The target was a DNA-binding response regulator of the LuxR family from Bacillota, possibly a single domain of the protein.

Target sequence: MNVIIVDDDRLVVSSLNTILETDPEIRVVGSGYSGAEALHLCQRLCPDLLLIDIRMDGLSGIEAAKRLMNQNPKAKYCF

Starting nanobody, numbered sequentially along the chain: QVQLQESGGGSVQAGGSLKLSCAASGRTSSIKTMGWFRQAPGQDREFVATIFRNGVTDYADSVKGRFTISRDNAKNTGYLQMNSLKPEDTAVYYCAADEVYNAYFPDRYDYWGQGTQVTVSS

Structure prediction before any mutation:
Amino acid sequence: MNVIIVDDDRLVVSSLNTILETDPEIRVVGSGYSGAEALHLCQRLCPDLLLIDIRMDGLSGIEAAKRLMNQNPKAKYCF
Amino acid sequence: QVQLQESGGGSVQAGGSLKLSCAASGRTSSIKTMGWFRQAPGQDREFVATIFRNGVTDYADSVKGRFTISRDNAKNTGYLQMNSLKPEDTAVYYCAADEVYNAYFPDRYDYWGQGTQVTVSS
Repeated sequence: MNVIIVDDDRLVVSSLNTILETDPEIRVVGSGYSGAEALHLCQRLCPDLLLIDIRMDGLSGIEAAKRLMNQNPKAKYCF
Repeated sequence: QVQLQESGGGSVQAGGSLKLSCAASGRTSSIKTMGWFRQAPGQDREFVATIFRNGVTDYADSVKGRFTISRDNAKNTGYLQMNSLKPEDTAVYYCAADEVYNAYFPDRYDYWGQGTQVTVSS
């Protein structure tokens, strides 16, 4: 299962990278820190699952989620 | 805490090949991502390729099929094999490393090398 992690807190991203890499069924394929980066990563990498914090600065997490779901309808999202 | 040293740059004719190396020293066990970026004069720094510790690789569309990224964990060294080089590939190539799985975002990388010049003549 290909996973992308997006959160504006670097410690959250680093912690999730470390936690998820211990599961052999999970492959982290990218990380980002903003809604704009989430859109870029999902468009390029087409992950199976996106872990995204909808409360991020800049492009709102809700607007980012709407664009991501339209661009990648097969992916699962955890907000 | 991590130092990166590039080598292998130089001048070649179009269609030629070069292999870049990036030797990492210091706390290399913390590195999850090694990557290559390039910058031509008057341009922004551009993503070229990444390799993750978990085996994931990715490439810029402009280099897919021509460039191959790899790493030797025993030597703490990353490599970029560049084949079928074009004049458009002329740039300073930078090795970068990150403590998270980061593919594309140069302002997010923790560590950078000094850069090595690659020049491709027509």

All structures here are computed models of the target with its binder, and all outcomes are predictions drawn from them rather than measurements.

Trial 1 made three mutations in the binder's CDR3: Y101F, Y104H and F105R. Tyr101 had hydrogen-bonded to the target's Glu21 through its side chain and to Asn17 and Ser31 through its backbone, while Tyr104 and Phe105 lay against the target helix bearing His40 and Leu41. Predicted affinity was far lower than for the starting design, which remained the incumbent. The variant could not be placed reliably on the target. Losing a hydroxyl and putting a charge beside a leucine could both have hurt, but their effects could not be separated.

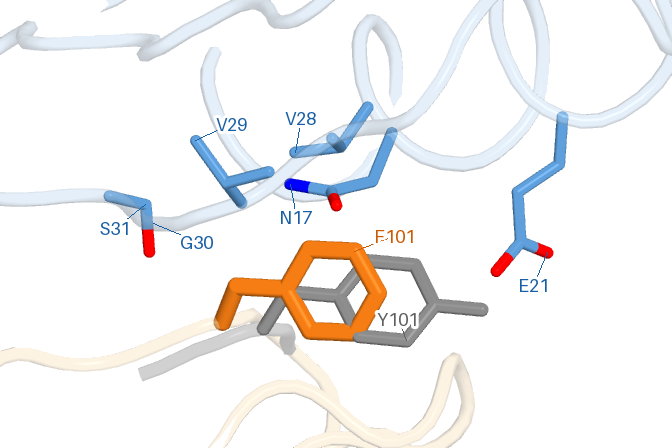
Y101F near target residues Asn17, Glu21, Val28 and Ser31, with the old side chain in gray, the new one in orange and the target's residues in blue. In every panel, a dashed line is a polar contact in that particular model; a bond that most other predictions lack is treated as absent in the text.

Trial 2 combined F52Y in CDR2 with Y104L and R108Y in CDR3. Phe52 had rested on the target's Val29, Tyr104 had hydrogen-bonded to its Arg44, and Arg108 had touched its Tyr33 and formed a salt bridge with its Glu37. The variant ranked far lower. No dependable binding geometry emerged, and although the loss of polar contacts was a plausible cause, no single mutation could be blamed.

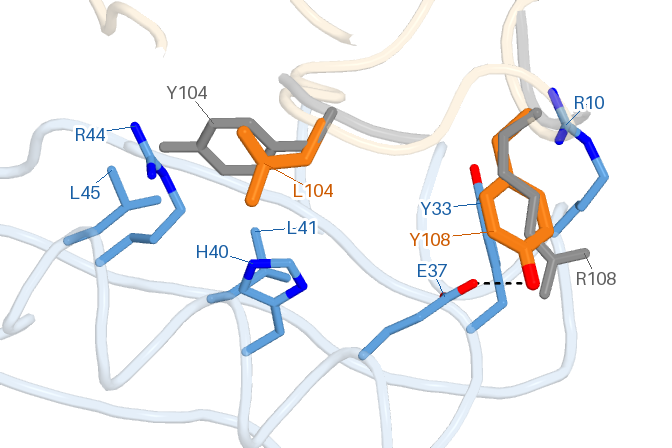
Y104L and R108Y with target residues Tyr33, Glu37, His40, Leu41 and Arg44.

Trial 3 tested K32T in CDR1, where the lysine had packed against Asn17 on a target helix. Predicted binding was weaker. The model left the binder's position uncertain, so the reason was unclear, though a short, branched threonine may simply have lacked the reach of lysine.

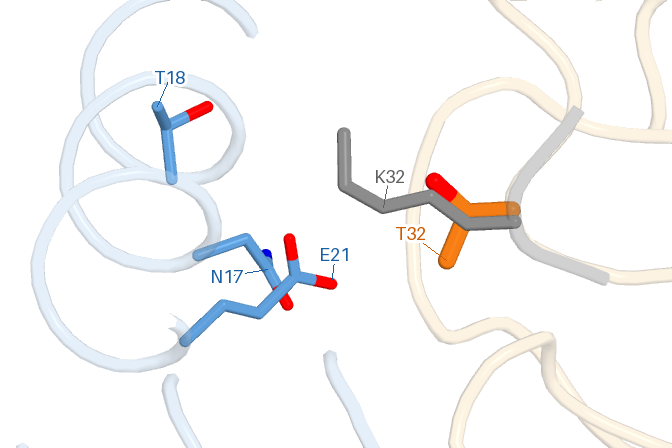
K32T beside the target's Asn17, Thr18 and Glu21.

Trial 4 introduced Y59D in CDR2, at a residue whose backbone hydrogen-bonded to the target's Arg44. The prediction was essentially unchanged, and the incumbent stayed. Asp59 made the same bond, which suggested that a contact through the main chain could tolerate a very different side chain.

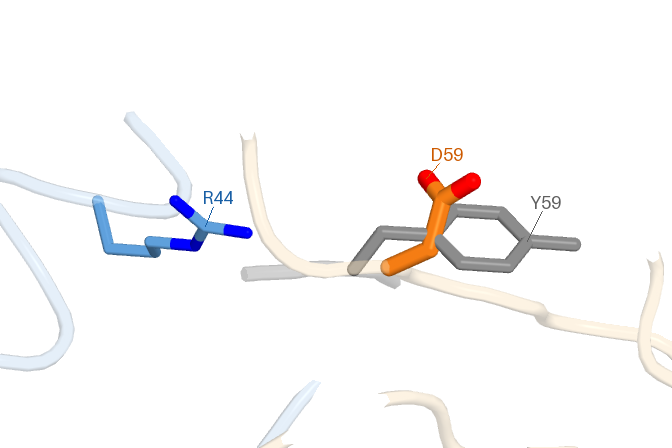
Y59D next to the target's Arg44.

Trial 5 made N102H in CDR3, where the asparagine had no consistent contact with the target. This design came out ahead in the prediction and became the incumbent. His102 packed against Ser31 on a target strand, and the neighboring binder residue Tyr101 gained packing against the target's Glu21. The larger, flat ring probably filled unused space without costing an existing interaction.

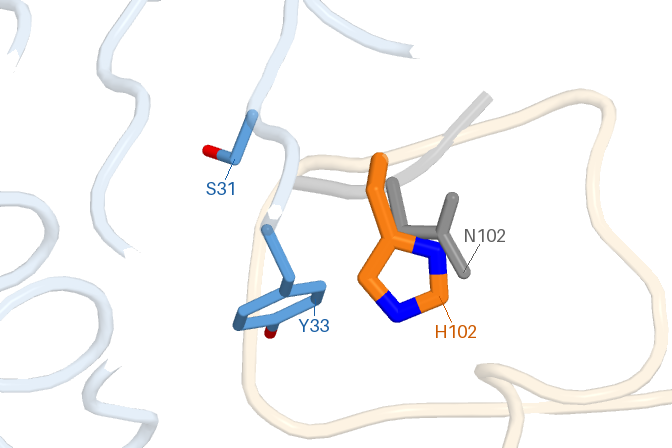
N102H with the target's Ser31 and Tyr33.

Trial 6 tried N54Y in CDR2. Asn54 had hydrogen-bonded to the backbone of Val28 on a target strand. Predicted affinity was much lower than the incumbent's. The binder shifted, and Tyr54 gave up that bond to pack on the target's Arg27 and hydrogen-bond to its Glu21. Binder Tyr101 picked up contacts with the target's Gly32, Tyr33 and Glu37, but binder Lys32 lost Asn17 and Thr18, and binder Val56 lost Arg27. In these surroundings, the bulky ring apparently could not be accommodated without displacing the binder.

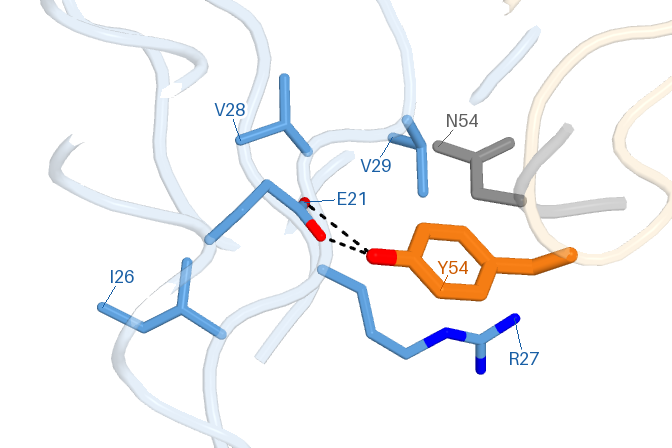
N54Y near the target's Glu21, Arg27 and Val28, with the old binder laid onto the new pose.

Trial 7 brought together F52K, N54Y and Y104D. Phe52 had touched the target's Val29, Asn54 had bonded to its Val28 backbone, and Tyr104 had covered its His40, Leu41 and Arg44. The combination ranked higher and was carried forward whole as the incumbent.

Lys52 still packed on Val29, and this time Tyr54 kept the Val28 backbone bond while lying against Arg27. Asp104 hydrogen-bonded to His40 and formed a salt bridge with Arg44, a good chemical match for that basic patch. Elsewhere, binder His102 gained the target's Tyr33, while binder Tyr59 and Asp61 lost their bonds to Arg44 and binder Lys32 its bond to Thr18. Since N54Y alone had done badly, its effect evidently depended on the accompanying mutations. Perhaps the flexible lysine made room for it.

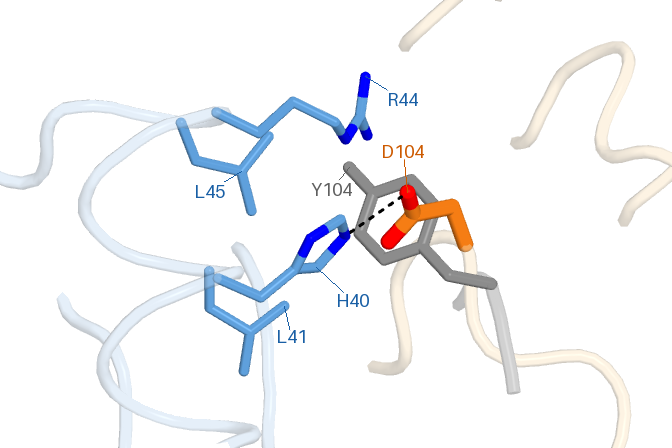
Y104D among the target's His40, Leu41, Arg44 and Leu45.

Trial 8 examined D58S in CDR2, where the aspartate formed another salt bridge with the target's Arg44. Predicted binding was much weaker. Ser58 made no lasting contact, and no other contact changed. The charge pair therefore seemed important even with the binder's Asp104 engaging the same arginine.

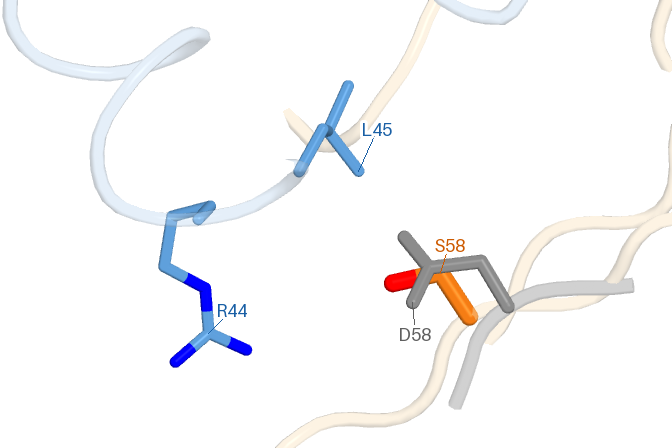
D58S near the target's Arg44 and Leu45.

Trial 9 applied Y54G, Y101M and D104T. Tyr54 had lain on the target's Arg27, Tyr101 against its Asn17, Glu21 and Val28, and Asp104 against its His40 and Arg44. The variant fell far behind in the prediction. It had no trustworthy pose, perhaps because it had shed two aromatic rings and a charge at once.

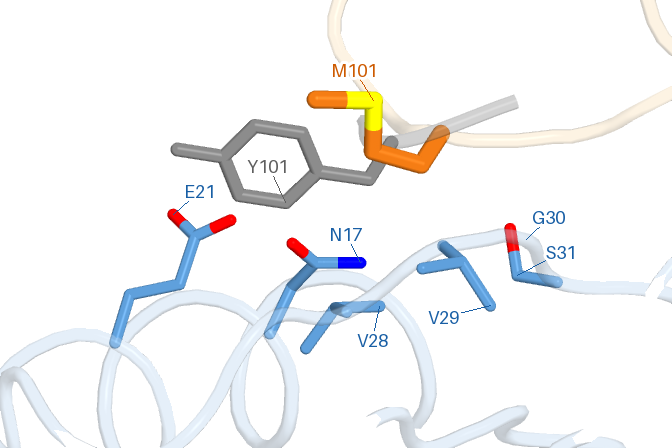
Y101M with target residues Asn17, Glu21, Val28 and Ser31.

Trial 10 changed only the binder's Tyr101, through Y101V. This side chain had spanned the target's helix at Asn17 and Glu21 and its strand at Val28. Predicted affinity dropped sharply, and the model found no convincing complex. Valine probably was too short to bridge those surfaces, and it had no side-chain donor for Glu21.

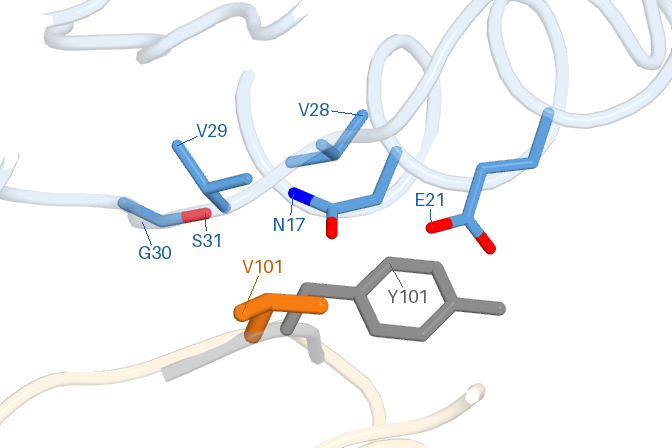
Y101V facing the target's Asn17, Glu21, Val28 and Ser31.

Trial 11 tested R108H in CDR3. Arg108 had packed on the target's Tyr33 and paired with its Glu37, but also sat close to its positively charged Arg10. Predicted binding was stronger, making this design the incumbent. His108 kept the Tyr33 packing and hydrogen-bonded to Glu37. Being shorter and mostly neutral, histidine likely relieved the repulsion from Arg10 while still satisfying the glutamate.

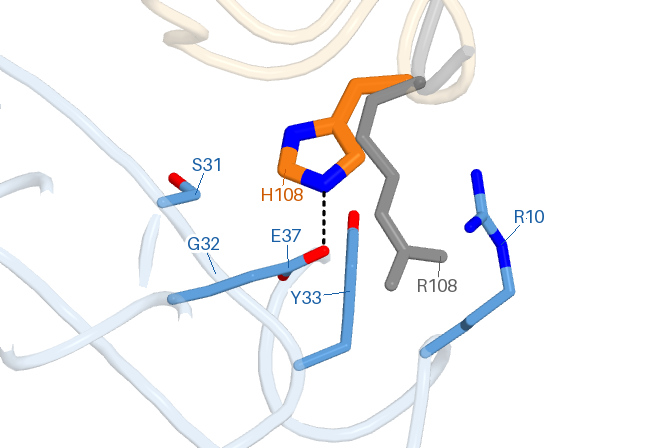
R108H amid the target's Arg10, Tyr33 and Glu37.

Trial 12 made R53S in CDR2, at an arginine that formed a salt bridge with the target's Glu21. The variant ranked about level with the incumbent and was not adopted. Ser53 had no steady contact, so this bridge seemed dispensable, unlike the one made by the binder's Asp58. Possibly the binder's Tyr101 already served Glu21 well enough.

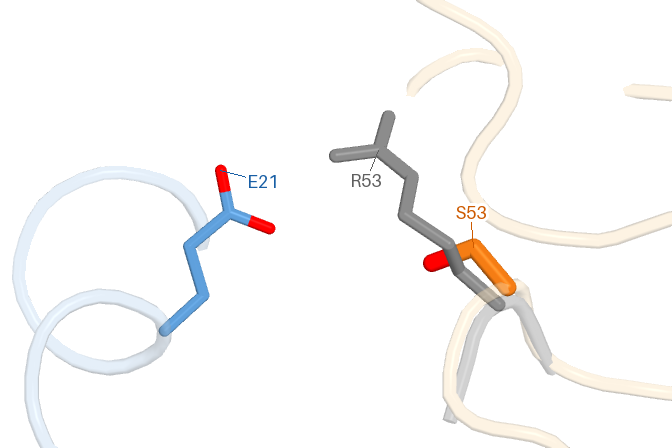
R53S beside the target's Glu21.

Trial 13 introduced Y101R, replacing the tyrosine that hydrogen-bonded to the target's Glu21 and packed on its Asn17 and Val28. This variant ranked far lower, and its placement on the target was unreliable. Although arginine could in principle pair with Glu21, its long, flexible, charged side chain was probably a poor substitute for a rigid ring beside Val28.

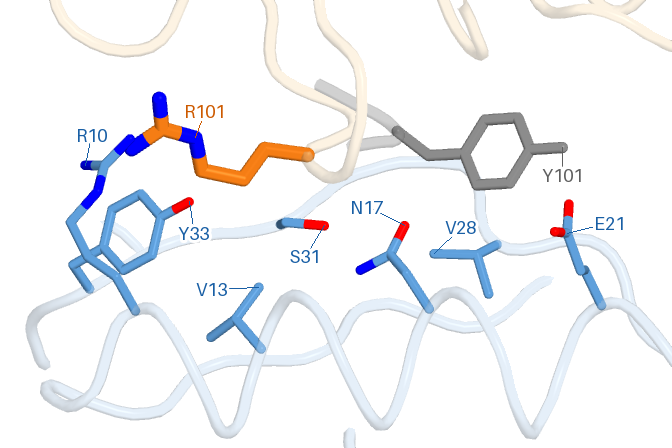
Y101R near the target's Asn17, Glu21, Val28 and Ser31, with the variant laid onto the earlier design's pose.

Trial 14 combined V56I and Y59E in CDR2 with F105G in CDR3. Val56 had touched the target's Arg27, Tyr59 had regained its backbone bond to the target's Arg44, and Phe105 had packed on the target's Glu37, His40 and Leu41. Predicted affinity was much lower.

Ile56 kept its contact, Glu59 only grazed Arg44, and Gly105 lost hold of the helix. Binder Tyr101 also lost its packing on the target's Asn17, while binder Asp110 gained a salt bridge to the target's Arg10. The missing phenyl ring was the likeliest cause, particularly as an acid had been tolerated at binder position 59 before, but F105G was not tested alone.

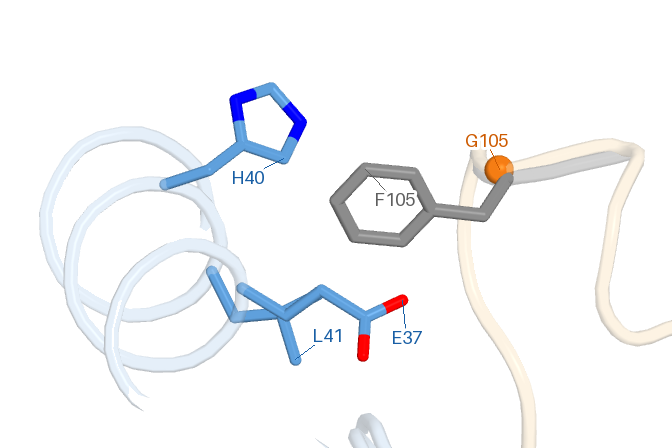
F105G opposite the target's Glu37, His40 and Leu41.

Trial 15 made Y54N, D104Y and H108A. Tyr54 had packed on the target's Arg27 and Val28, Asp104 had engaged its His40 and Arg44, and His108 had contacted its Tyr33 and Glu37. The prediction put this design far behind the incumbent. No credible pose was found. Positions 54 and 104 had returned to their starting residues and alanine offered little to Tyr33 or Glu37, but the share of each mutation was unknown.

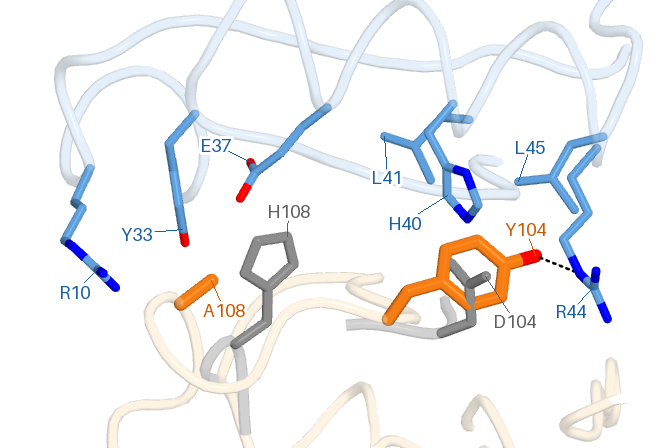
D104Y and H108A with the target's Tyr33, Glu37, His40, Leu41 and Arg44.

Trial 16 tried K52N, where the binder's lysine had packed on the target's Val29. Predicted binding was far weaker. Asn52 merely brushed Val28 and Val29. Binder Tyr54 lost its bond to the Val28 backbone and binder Asp104 its packing on the target's Arg44, though binder His108 gained packing on the target's Glu37. Lysine and the original phenylalanine both offered a sizable nonpolar surface to Val29, and the short, polar asparagine probably could not.

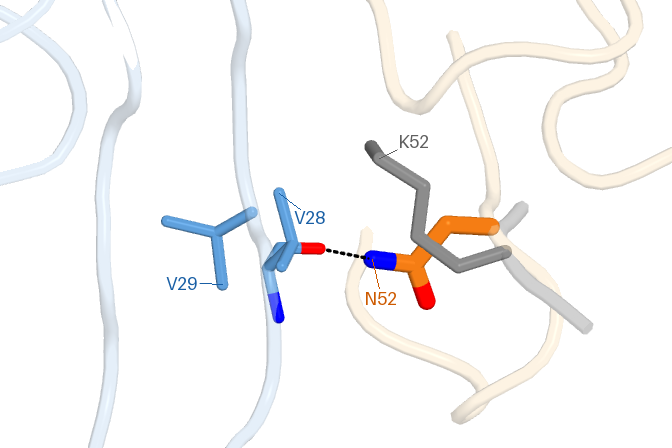
K52N near the target's Val28 and Val29.

Trial 17 isolated D104Y, exchanging the aspartate that bonded to the target's His40 and Arg44 for the starting tyrosine. The variant ranked lower. Tyr104 touched more of the helix, adding Leu41 and Leu45 and hydrogen bonds to the target's backbone, but it could not form the salt bridge. This supported a contribution from Asp104 itself and suggested that complementary charge mattered more here than broad contact.

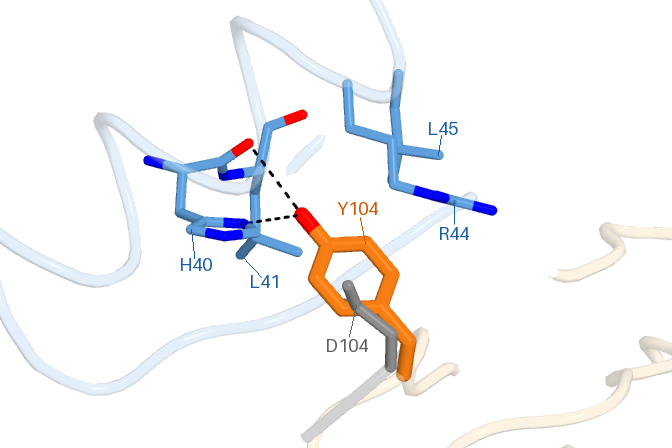
D104Y against the target's His40, Leu41, Arg44 and Leu45.

Trial 18 tested Y101H at the tyrosine that packed on the target's Asn17, Glu21 and Val28 and hydrogen-bonded to Glu21. Predicted affinity was lower, though the drop was smaller than with valine or arginine. His101 preserved the hydrogen bonds and most of the packing, but no longer packed on Glu21. Binder His102 gained a hydrogen bond to the target's Tyr33, and binder Arg53 lost its salt bridge to Glu21. A ring with a hydrogen-bond donor seemed to suit the site, with the larger tyrosine filling it better.

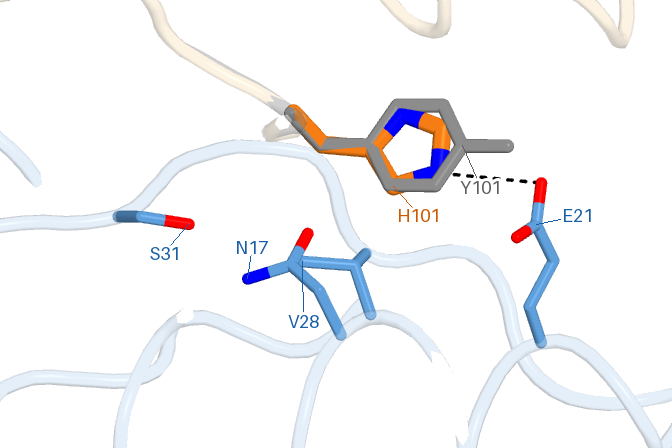
Y101H with the target's Asn17, Glu21, Val28 and Ser31.

Trial 19 combined R53S, D104S and F105Y. Arg53 had paired with the target's Glu21, Asp104 had bonded to its His40 and Arg44, and Phe105 had packed on its Glu37, His40 and Leu41. The variant came out far behind in the prediction.

Ser53 had no stable contact and Ser104 hardly reached the target, while Tyr105 kept its packing and added a hydrogen bond to His40. Binder Tyr101 lost packing on the target's Asn17 and Glu21. Because R53S alone had been neutral, losing Asp104 was the leading suspect, although F105Y or the combination could have contributed.

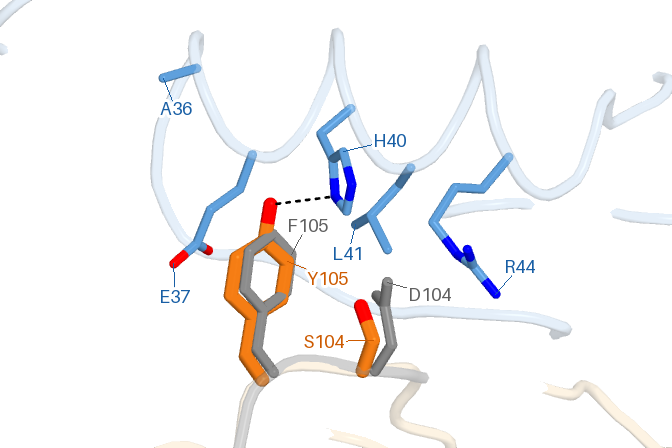
F105Y and D104S beside the target's Glu37, His40, Leu41 and Arg44.

The best design overall was the incumbent from trial 11, carrying F52K, N54Y, N102H, Y104D and R108H. It ranked far higher than the starting nanobody, and its interface was predicted with confidence.

Final sequence: QVQLQESGGGSVQAGGSLKLSCAASGRTSSIKTMGWFRQAPGQDREFVATIKRYGVTDYADSVKGRFTISRDNAKNTGYLQMNSLKPEDTAVYYCAADEVYHADFPDHYDYWGQGTQVTVSS

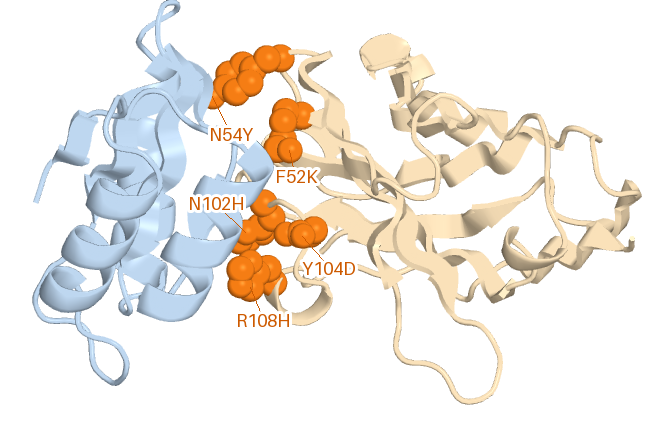
The whole final complex, with the target in pale blue, the binder in pale orange and the side chains that differ from the start as orange spheres.

Against this target, the predictions favored a binder anchored by Tyr101, with its ring against the target's Asn17 and Val28, its hydroxyl at Glu21 and its backbone paired with Ser31. They also favored aspartates at binder positions 58 and 104 to meet the target's Arg44, with an aromatic ring retained at 105 over Glu37, His40 and Leu41, although the evidence for that ring came only from combined mutations. Histidines at binder positions 102 and 108 suited the surface around the target's Tyr33.

Near the target's Arg27 to Val29, the models preferred a side chain with enough nonpolar reach at binder position 52, and accepted Tyr54 only in the company of Lys52 and Asp104. Lysine was preferred to threonine at binder position 32, where it paired with the target's Glu21 in the final model. Binder positions 53 and 59 each tolerated the single substitution tried. The predictions argued against replacing Tyr101, removing either acid facing Arg44, putting a short polar residue at 52, or keeping a long, positively charged side chain at 108 near the target's Arg10.